# Side-chain swaps in an antibody Fv designed against MutT

## The starting design

The starting design was an antibody Fv set against the strands and adjoining loops and helices of MutT, a NUDIX-family 8-oxo-dGTP pyrophosphatase from Flavobacteriaceae. Nothing was measured in the laboratory: both the structures and the effect of each swap were computed.

Target sequence: MKTLHIASVAIINPNKELLLVCKKNSEFYQLTGGKMQNGENDIETIIREAKEEIGLEIQPHQLTFLGSHQTKAVNEHNTMVHGYVYWLHLPYFFEPVIANEIDKFVWMNKNNYQEYSWAHLAKELVQPKWLSL

Starting design: VH: EVQLVESGGGLVQPGGSLRLSCAASGFTSSFNPMHWVRQAPGKGLEWVASIQPYFGDTSYADSVKGRFTISADTSKNTAYLQMNSLRAEDTAVYYCARDEVSDEDPPSPTTMSYWGQGTLVTVSS VL: DIQMTQSPSSLSASVGDRVTITCRASQSIFTFLAWYQQKPGSAPSLLIYSATSLYSGVPSRFSGSRSGTDFTLTISSLQPEDFATYYCQQNFPTPPYTFGQGTKVEIK

Modelled complex:
Amino acid sequence: MKTLHIASVAIINPNKELLLVCKKNSEFYQLTGGKMQNGENDIETIIREAKEEIGLEIQPHQLTFLGSHQTKAVNEHNTMVHGYVYWLHLPYFFEPVIANEIDKFVWMNKNNYQEYSWAHLAKELVQPKWLSL
Amino acid sequence: EVQLVESGGGLVQPGGSLRLSCAASGFTSSFNPMHWVRQAPGKGLEWVASIQPYFGDTSYADSVKGRFTISADTSKNTAYLQMNSLRAEDTAVYYCARDEVSDEDPPSPTTMSYWGQGTLVTVSS
Amino acid sequence: DIQMTQSPSSLSASVGDRVTITCRASQSIFTFLAWYQQKPGSAPSLLIYSATSLYSGVPSRFSGSRSGTDFTLTISSLQPEDFATYYCQQNFPTPPYTFGQGTKVEIK
Repeated sequence: MKTLHIASVAIINPNKELLLVCKKNSEFYQLTGGKMQNGENDIETIIREAKEEIGLEIQPHQLTFLGSHQTKAVNEHNTMVHGYVYWLHLPYFFEPVIANEIDKFVWMNKNNYQEYSWAHLAKELVQPKWLSL
Repeated sequence: EVQLVESGGGLVQPGGSLRLSCAASGFTSSFNPMHWVRQAPGKGLEWVASIQPYFGDTSYADSVKGRFTISADTSKNTAYLQMNSLRAEDTAVYYCARDEVSDEDPPSPTTMSYWGQGTLVTVSS
Repeated sequence: DIQMTQSPSSLSASVGDRVTITCRASQSIFTFLAWYQQKPGSAPSLLIYSATSLYSGVPSRFSGSRSGTDFTLTISSLQPEDFATYYCQQNFPTPPYTFGQGTKVEIK
């Protein structure tokens, strides 16, 4: 069993909707983020991945540490995820400019979230906290 | 200027209680995790408890679980450590610590970039 | 629980010497390791975060390195003000956030 070290950000808009993204050829919606590379910490990873995946410029002080979580990956066989998850409240509405391997996104709300398949990290750590907003 | 100030230490008998406070000022966020770390005289550092004040998630070292309670008041930028059923082995300097994430030094929030001066708790008959 | 084994427990060295202190994690912690310096009578201060990143204001003679689960703090040329105790701390995703036992550095 291999382990991925993932840094991710839960992005919340002014309507308290949660942004999730989906990779090409996947059915699972996941947080913006990715694997930490050698020489990066979790915050640096989030800043790089957000710009690459959705065109969002994040400054470190905008992030609040939400928590960490260990679970199984949805897109890879026999793979564990060690996730470091941050919380970002945007004071404005943002239209993602999707790029890289991301081909679609959804702003989740309390009416639609059950219609989608969530990656384990997003579902297990973030969804319960997001629903409590 | 960023500052953490502990208070509430003192001399207490075994079985007694104390409440420590950690007042934070100059931080850009009220919601970064806060930690208590203690150091017994002549000994090393021991993590005691942490709180994520936005959701109230708490965690404790096994040595204090069930006896200590960490809490936070985000409107006052203050964390608390309620210590009950104190034992001689709880004698230590208690530090509060937290991160201040900046554009220059973006360490993980569980890295402790700022520390208070410490407050001494002595548990003795 | 993740155990941090720090060595040596103490050492004596002369001004100008190269000093190395090691920590070994009982399991992978990736780069989630910090090094702290504590001078007598003071709170700890952060030296290195994320295993290798030098905190602002820390002299460049301090460096951190990682090889798997082995982490090293190096002082390239020891100065009189470096008399202190040094701690590693793992801050991997889930508490507890454990410290090494400490290394006391004494100047000859």

Binder residues are marked HC (heavy chain) or LC (light chain), and unmarked residues belong to the target. Numbering is sequential along each chain.

HC P33 and HC P109 rested on target F65, whose backbone hydrogen-bonded to HC Q52. HC Y54 and HC F55 covered W87, and HC D57 formed a salt bridge with K129. The long CDR-H3 loop reached I43 and P60 through HC V101 and HC P106. Three phenylalanines, LC F30, LC F32 and LC F92, spread over H5, M36, H82 and Y84. Each trial was made on, and compared with, the best design so far, called the parent.

## Trial 1: HC N to F at position 32

Against the parent, N to F at HC position 32 was predicted to bind far more weakly. The asparagine had only grazed target L63 and T64. A phenyl ring may have been too bulky there, but the variant could not be placed reliably, leaving the cause uncertain.

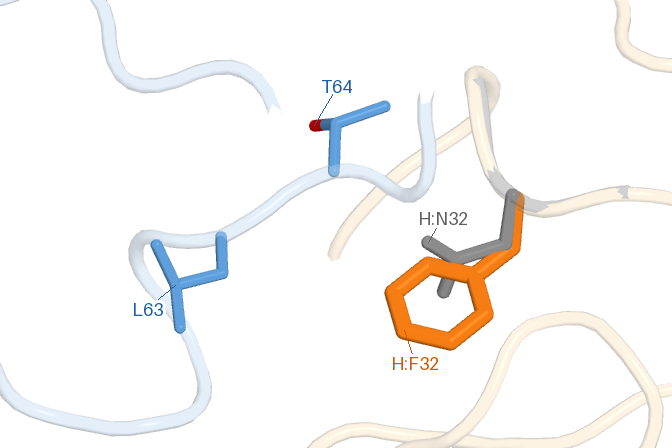
HC N to F at position 32, overlaid on the parent's pose, with the old side chain gray, the new one orange and target L63 and T64 blue. The close-ups each come from a single predicted structure, whose polar contacts are dashed; some don't hold up in repeat predictions, and the text doesn't count them.

## Trial 2: HC D to Y at position 103

The model suggested that D to Y at HC position 103 left affinity far lower than before. The aspartate had lain against target P60. No dependable binding mode emerged with tyrosine, so the cost of added bulk could not be separated from that of lost charge.

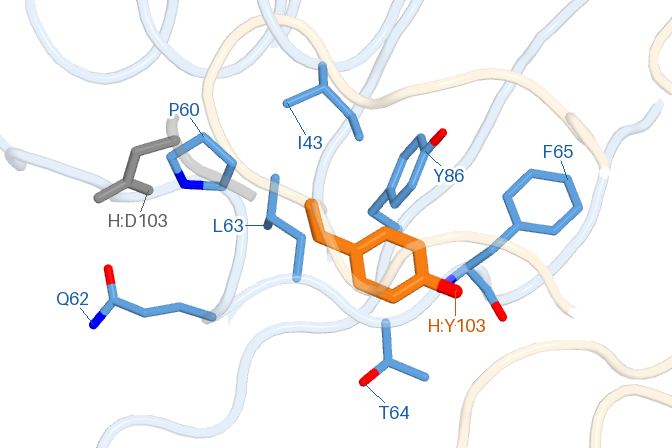
HC D to Y at position 103, overlaid on the parent's pose near target I43, P60 and Q62.

## Trial 3: LC S to R at position 53

Our model suggested that S to R at LC position 53 enhanced recognition of the target. The serine had made no consistent contact, whereas arginine formed a salt bridge with target E44 and hydrogen-bonded to the G39 backbone. Its length and positive charge probably suited an acidic patch beyond serine's reach. HC Y54 also gained contact with L133, and the swap was kept.

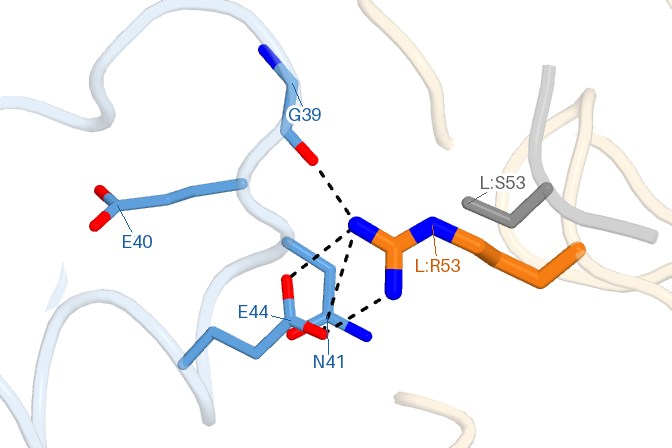
LC S to R at position 53, with target G39, E40, N41 and E44.

## Trial 4: HC P to S at position 106 and LC T to S at position 94

With P to S at HC position 106 and T to S at LC position 94, binding was expected to be weaker than the parent's. In this parent the proline merely brushed target E44; its replacement touched I43 and made a backbone hydrogen bond to N41. LC position 94 kept its bond to S68, but HC D103 lost one to the H61 backbone. Removing proline may have loosened CDR-H3, although neither swap was tested alone.

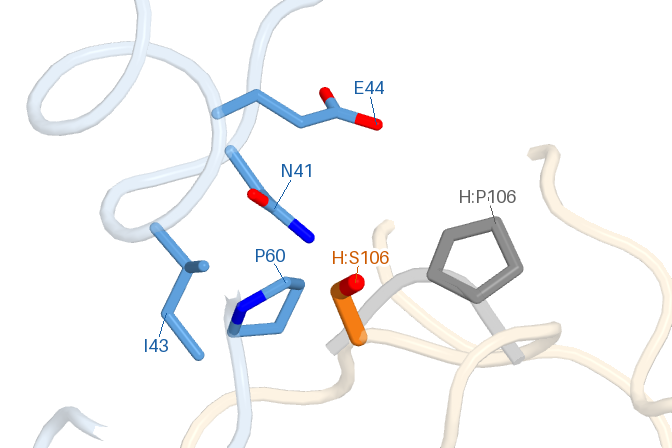
HC P to S at position 106, with target N41, I43, E44 and P60.

## Trial 5: HC F to Y at position 31 and LC F to D at position 30

For the binder carrying F to Y at HC position 31 and F to D at LC position 30, predicted association was strongly disfavored. HC F31 had skimmed target T64, while LC F30 had covered H5 and M36. A carboxylate would plausibly suit the nonpolar methionine poorly, but with paired swaps and no trustworthy structure, neither could be blamed individually.

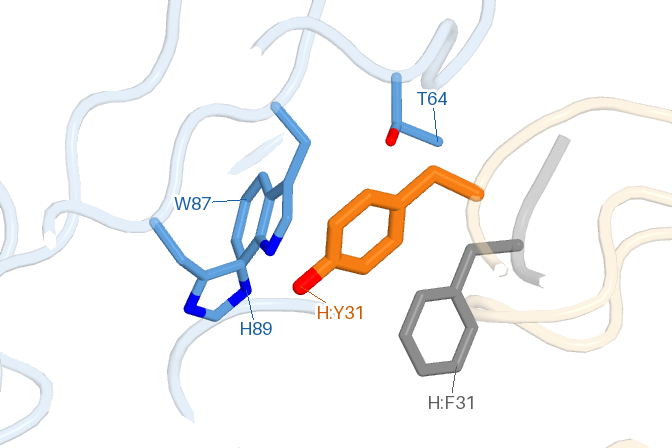
HC F to Y at position 31, overlaid on the parent's pose beside target T64, W87 and H89.

## Trial 6: HC V to L at position 101

The V to L swap at HC position 101 seemed to do little to modelled binding. Leucine stayed on target I43 and exchanged P60 for L63. One hydrophobic contact apparently stood in for another, and the parent was retained.

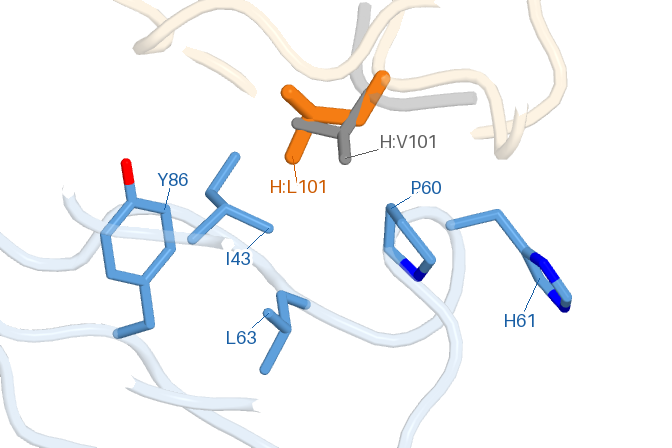
HC V to L at position 101, with target I43, P60 and L63.

## Trial 7: HC T to H at position 110

Compared with the parent, T to H at HC position 110 gave stronger predicted binding. Threonine had scarcely reached target F65, whereas histidine settled against it, probably because its flat ring offered more surface to the aromatic side chain. Elsewhere, LC T31 met G39 and LC T94 hydrogen-bonded to target H82. This variant became the parent.

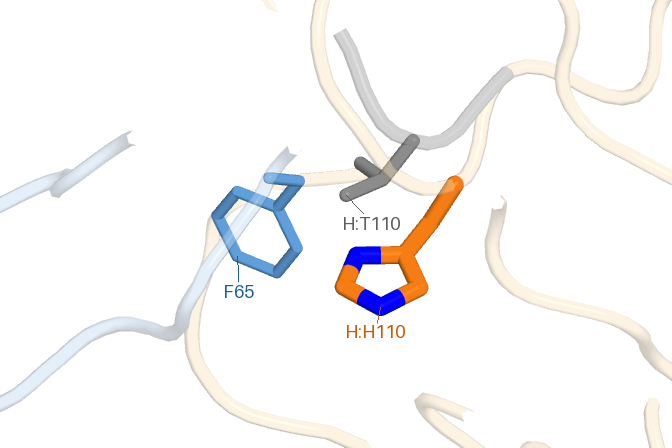
HC T to H at position 110, with target F65.

## Trial 8: HC D to L at position 57

The model indicated that D to L at HC position 57 lowered affinity. The salt bridge with target K129 gave way to glancing contact with L66 and K129, suggesting that a hydrophobic group of similar size could not replace the charge. The contacts of HC S108 with D42, LC T31 with G39 and LC T94 with H82 also disappeared.

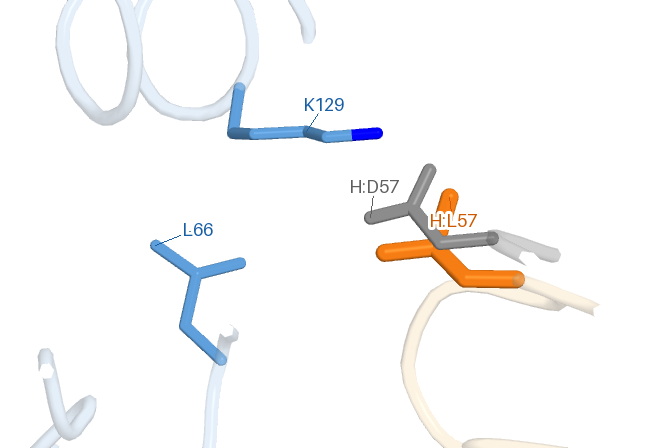
HC D to L at position 57, with target L66 and K129.

## Trial 9: HC Y to M at position 54

In our model, Y to M at HC position 54 did not appreciably affect recognition. Methionine lay on target W87 as tyrosine had, so a flexible nonpolar chain appeared to serve the indole about as well as a ring. Tyrosine was retained.

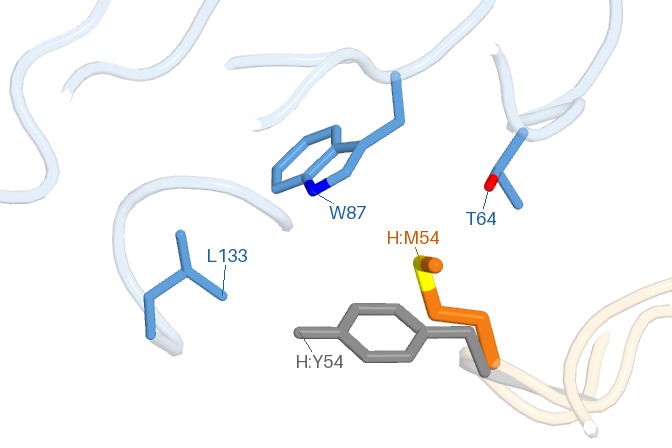
HC Y to M at position 54, with target T64, W87 and L133.

## Trial 10: HC P to L at position 33 and HC P to F at position 106

For the variant with P to L at HC position 33 and P to F at HC position 106, binding was expected to be stronger than the parent's. HC P33 had by now no stable contact, and leucine reached target F65. HC F106 preserved the proline's backbone bond to N41 and its packing on I43 and P60, and added E44.

The larger hydrophobic side chains apparently outweighed the lost contacts of HC D103 with P60, HC H110 with F65 and LC R53 with G39. Both swaps were carried forward, their separate contributions unknown.

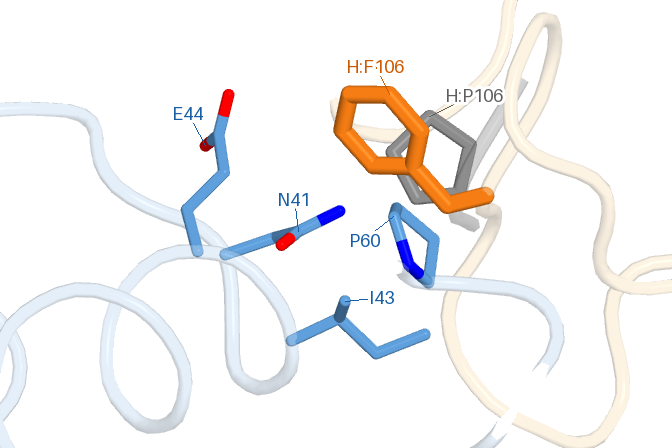
HC P to F at position 106, with target N41, I43, E44 and P60.

## Trial 11: HC F to L at position 55

With F to L at HC position 55, computed association was less favorable than the parent's. Phenylalanine had spanned target L66, W87 and K129, while leucine only grazed L66, so the ring's breadth probably mattered. HC Y54 also left L133. New contacts from HC N32 to F65 and from LC F30 to M36 evidently did not compensate.

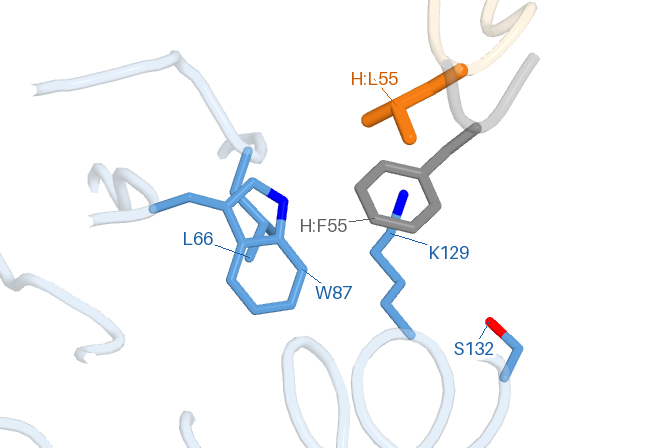
HC F to L at position 55, with target L66, W87, K129 and S132.

## Trial 12: LC F to S at position 92

The F to S swap at LC position 92 appeared neutral in the prediction and was not kept. The ring's contact with target H5 was lost, and serine made only marginal contact with Y84, while LC F30 shifted from H5 to M36. Packing on H5 therefore seemed to contribute little.

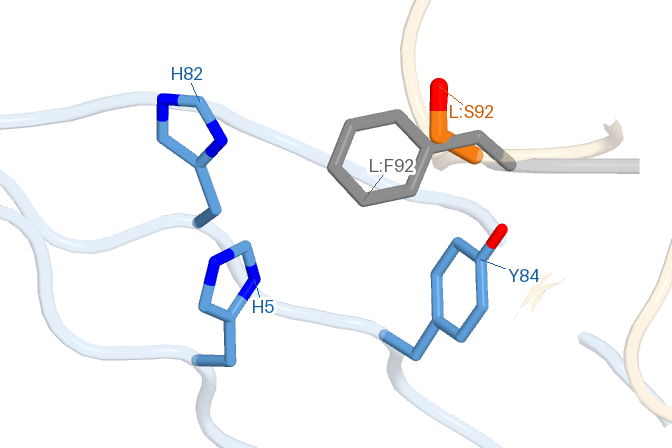
LC F to S at position 92, with target H5, H82 and Y84.

## Trial 13: HC S to T at position 102 and LC T to S at position 94

Together, S to T at HC position 102 and T to S at LC position 94 were predicted to be roughly equivalent to the parent. Both sites stayed at the fringe of the interface, the first near target P60 and H61 and the second near H82, where a methyl group probably mattered little. HC Y54 lost contact with L133, and neither swap was adopted.

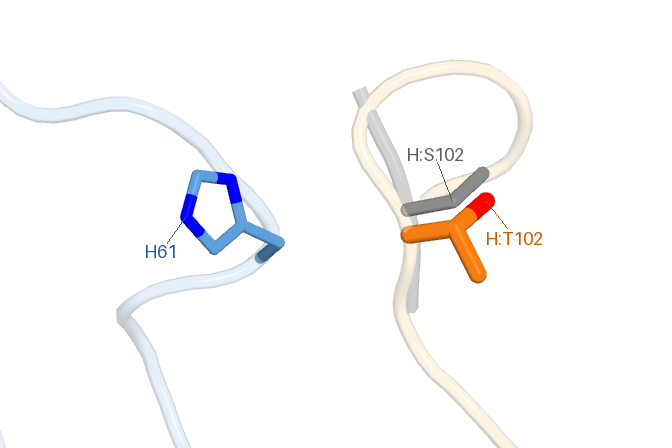
HC S to T at position 102, with target H61.

## Trial 14: LC F to Y at position 92

The model suggested that F to Y at LC position 92 left affinity about where it was. Tyrosine stayed against target H5 and added a hydrogen bond to it, perhaps one worth little more than the bonds to water it replaced. At G39, LC R53 regained its hydrogen bond while LC T31 lost contact. The parent was unchanged.

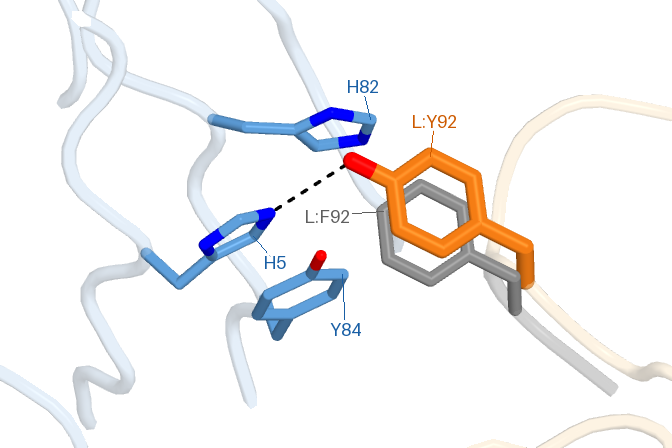
LC F to Y at position 92, with target H5, H82 and Y84.

## Trial 15: LC F to Y at position 32

Our model suggested that F to Y at LC position 32 improved recognition, and the swap was kept. Both rings sat on target M36 and Y84, so their own contacts did not explain the gain. It may have been indirect: HC P109 gained packing and a backbone hydrogen bond with Y84, and HC Q52 closed onto F65, although HC F55 left L66.

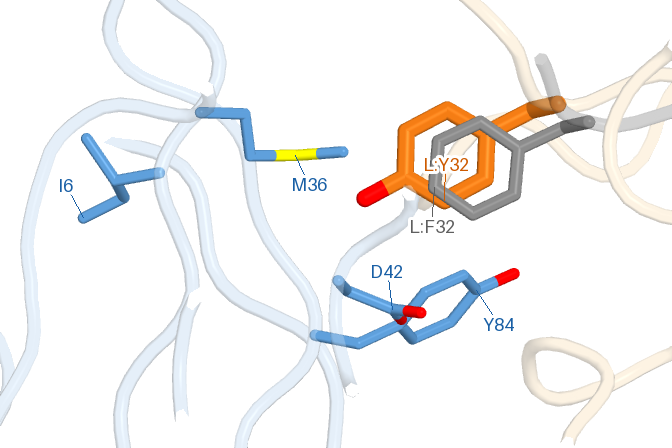
LC F to Y at position 32, with target I6, M36, D42 and Y84.

## Trial 16: HC L to V at position 33

For L to V at HC position 33, binding was expected to be weaker than the parent's. Valine still touched target F65, and HC H110 even regained contact with that ring, so the contacts offered no clear explanation. The shorter, β-branched side chain may have filled the space less well.

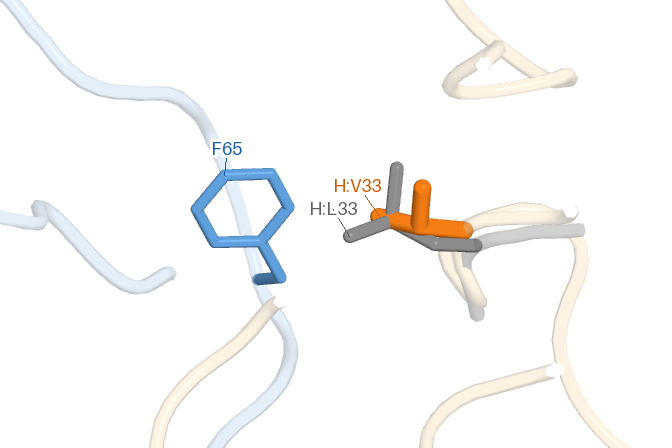
HC L to V at position 33, with target F65.

## Trial 17: HC F to S at position 106 and LC T to Q at position 94

For the binder carrying F to S at HC position 106 and T to Q at LC position 94, modelled association was disfavored relative to the parent. Serine kept the backbone bond to target N41 and contact with I43, but gave up E44 and P60. Glutamine leaned on H82 without threonine's hydrogen bond. Elsewhere, HC F55 regained L66, LC Y32 bonded to D42 and LC T31 left G39. As in trial 4, serine at HC position 106 accompanied a loss, but again its effect was not isolated.

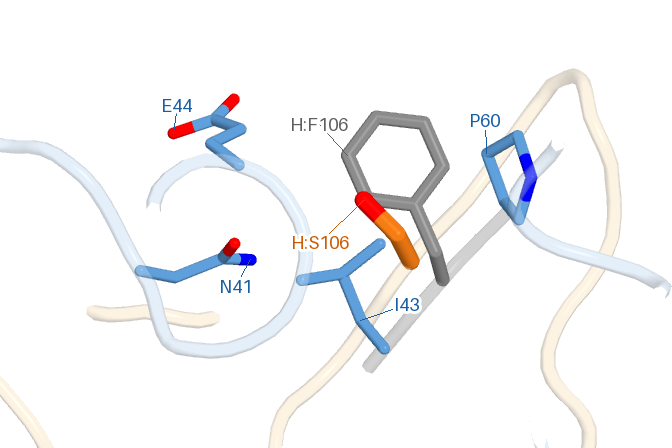
HC F to S at position 106, with target N41, I43, E44 and P60.

## The final design

The best design was that of trial 15, which was predicted to bind far better than the starting Fv. It carried P to L at position 33, P to F at position 106 and T to H at position 110 in the HC, with F to Y at position 32 and S to R at position 53 in the LC.

Final design: VH: EVQLVESGGGLVQPGGSLRLSCAASGFTSSFNLMHWVRQAPGKGLEWVASIQPYFGDTSYADSVKGRFTISADTSKNTAYLQMNSLRAEDTAVYYCARDEVSDEDFPSPHTMSYWGQGTLVTVSS VL: DIQMTQSPSSLSASVGDRVTITCRASQSIFTYLAWYQQKPGSAPSLLIYSATRLYSGVPSRFSGSRSGTDFTLTISSLQPEDFATYYCQQNFPTPPYTFGQGTKVEIK

In its confidently modelled interface, target Y84 was surrounded by HC S108, HC P109, HC H110, LC Y32, LC N91 and LC P93. HC H110, first seen against F65, now hydrogen-bonded to Y84, leaving F65 to HC L33, HC Q52 and HC P109.

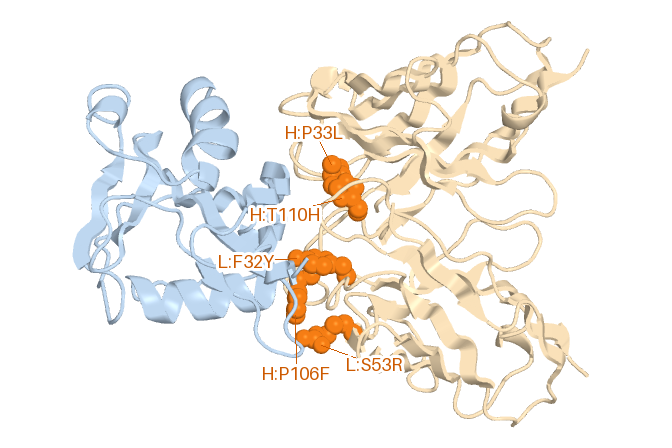
The final complex, with the target pale blue, the binder pale orange and side chains that differ from the start as orange spheres.

## What the target wants from a binder

The predictions favored close packing around the target's aromatic residues F65, Y84 and W87. This meant leucine rather than valine at HC position 33, histidine rather than threonine at HC position 110, tyrosine rather than phenylalanine at LC position 32, and phenylalanine rather than leucine at HC position 55. The patch around I43 and P60 accepted valine or leucine at HC position 101 and appeared to prefer phenylalanine at HC position 106, though only paired swaps supported the latter. Around these contacts, the predictions favored complementary charges: aspartate at HC position 57 for K129 and arginine at LC position 53 for E44.

HC positions 54 and 102 and LC position 92 tolerated the swaps tried without benefiting from them. The predictions argued most strongly against large aromatic residues at HC positions 32 and 103. With less certainty, because other swaps accompanied them, they also argued against serine at HC position 106 and an acid in place of the ring at LC position 30.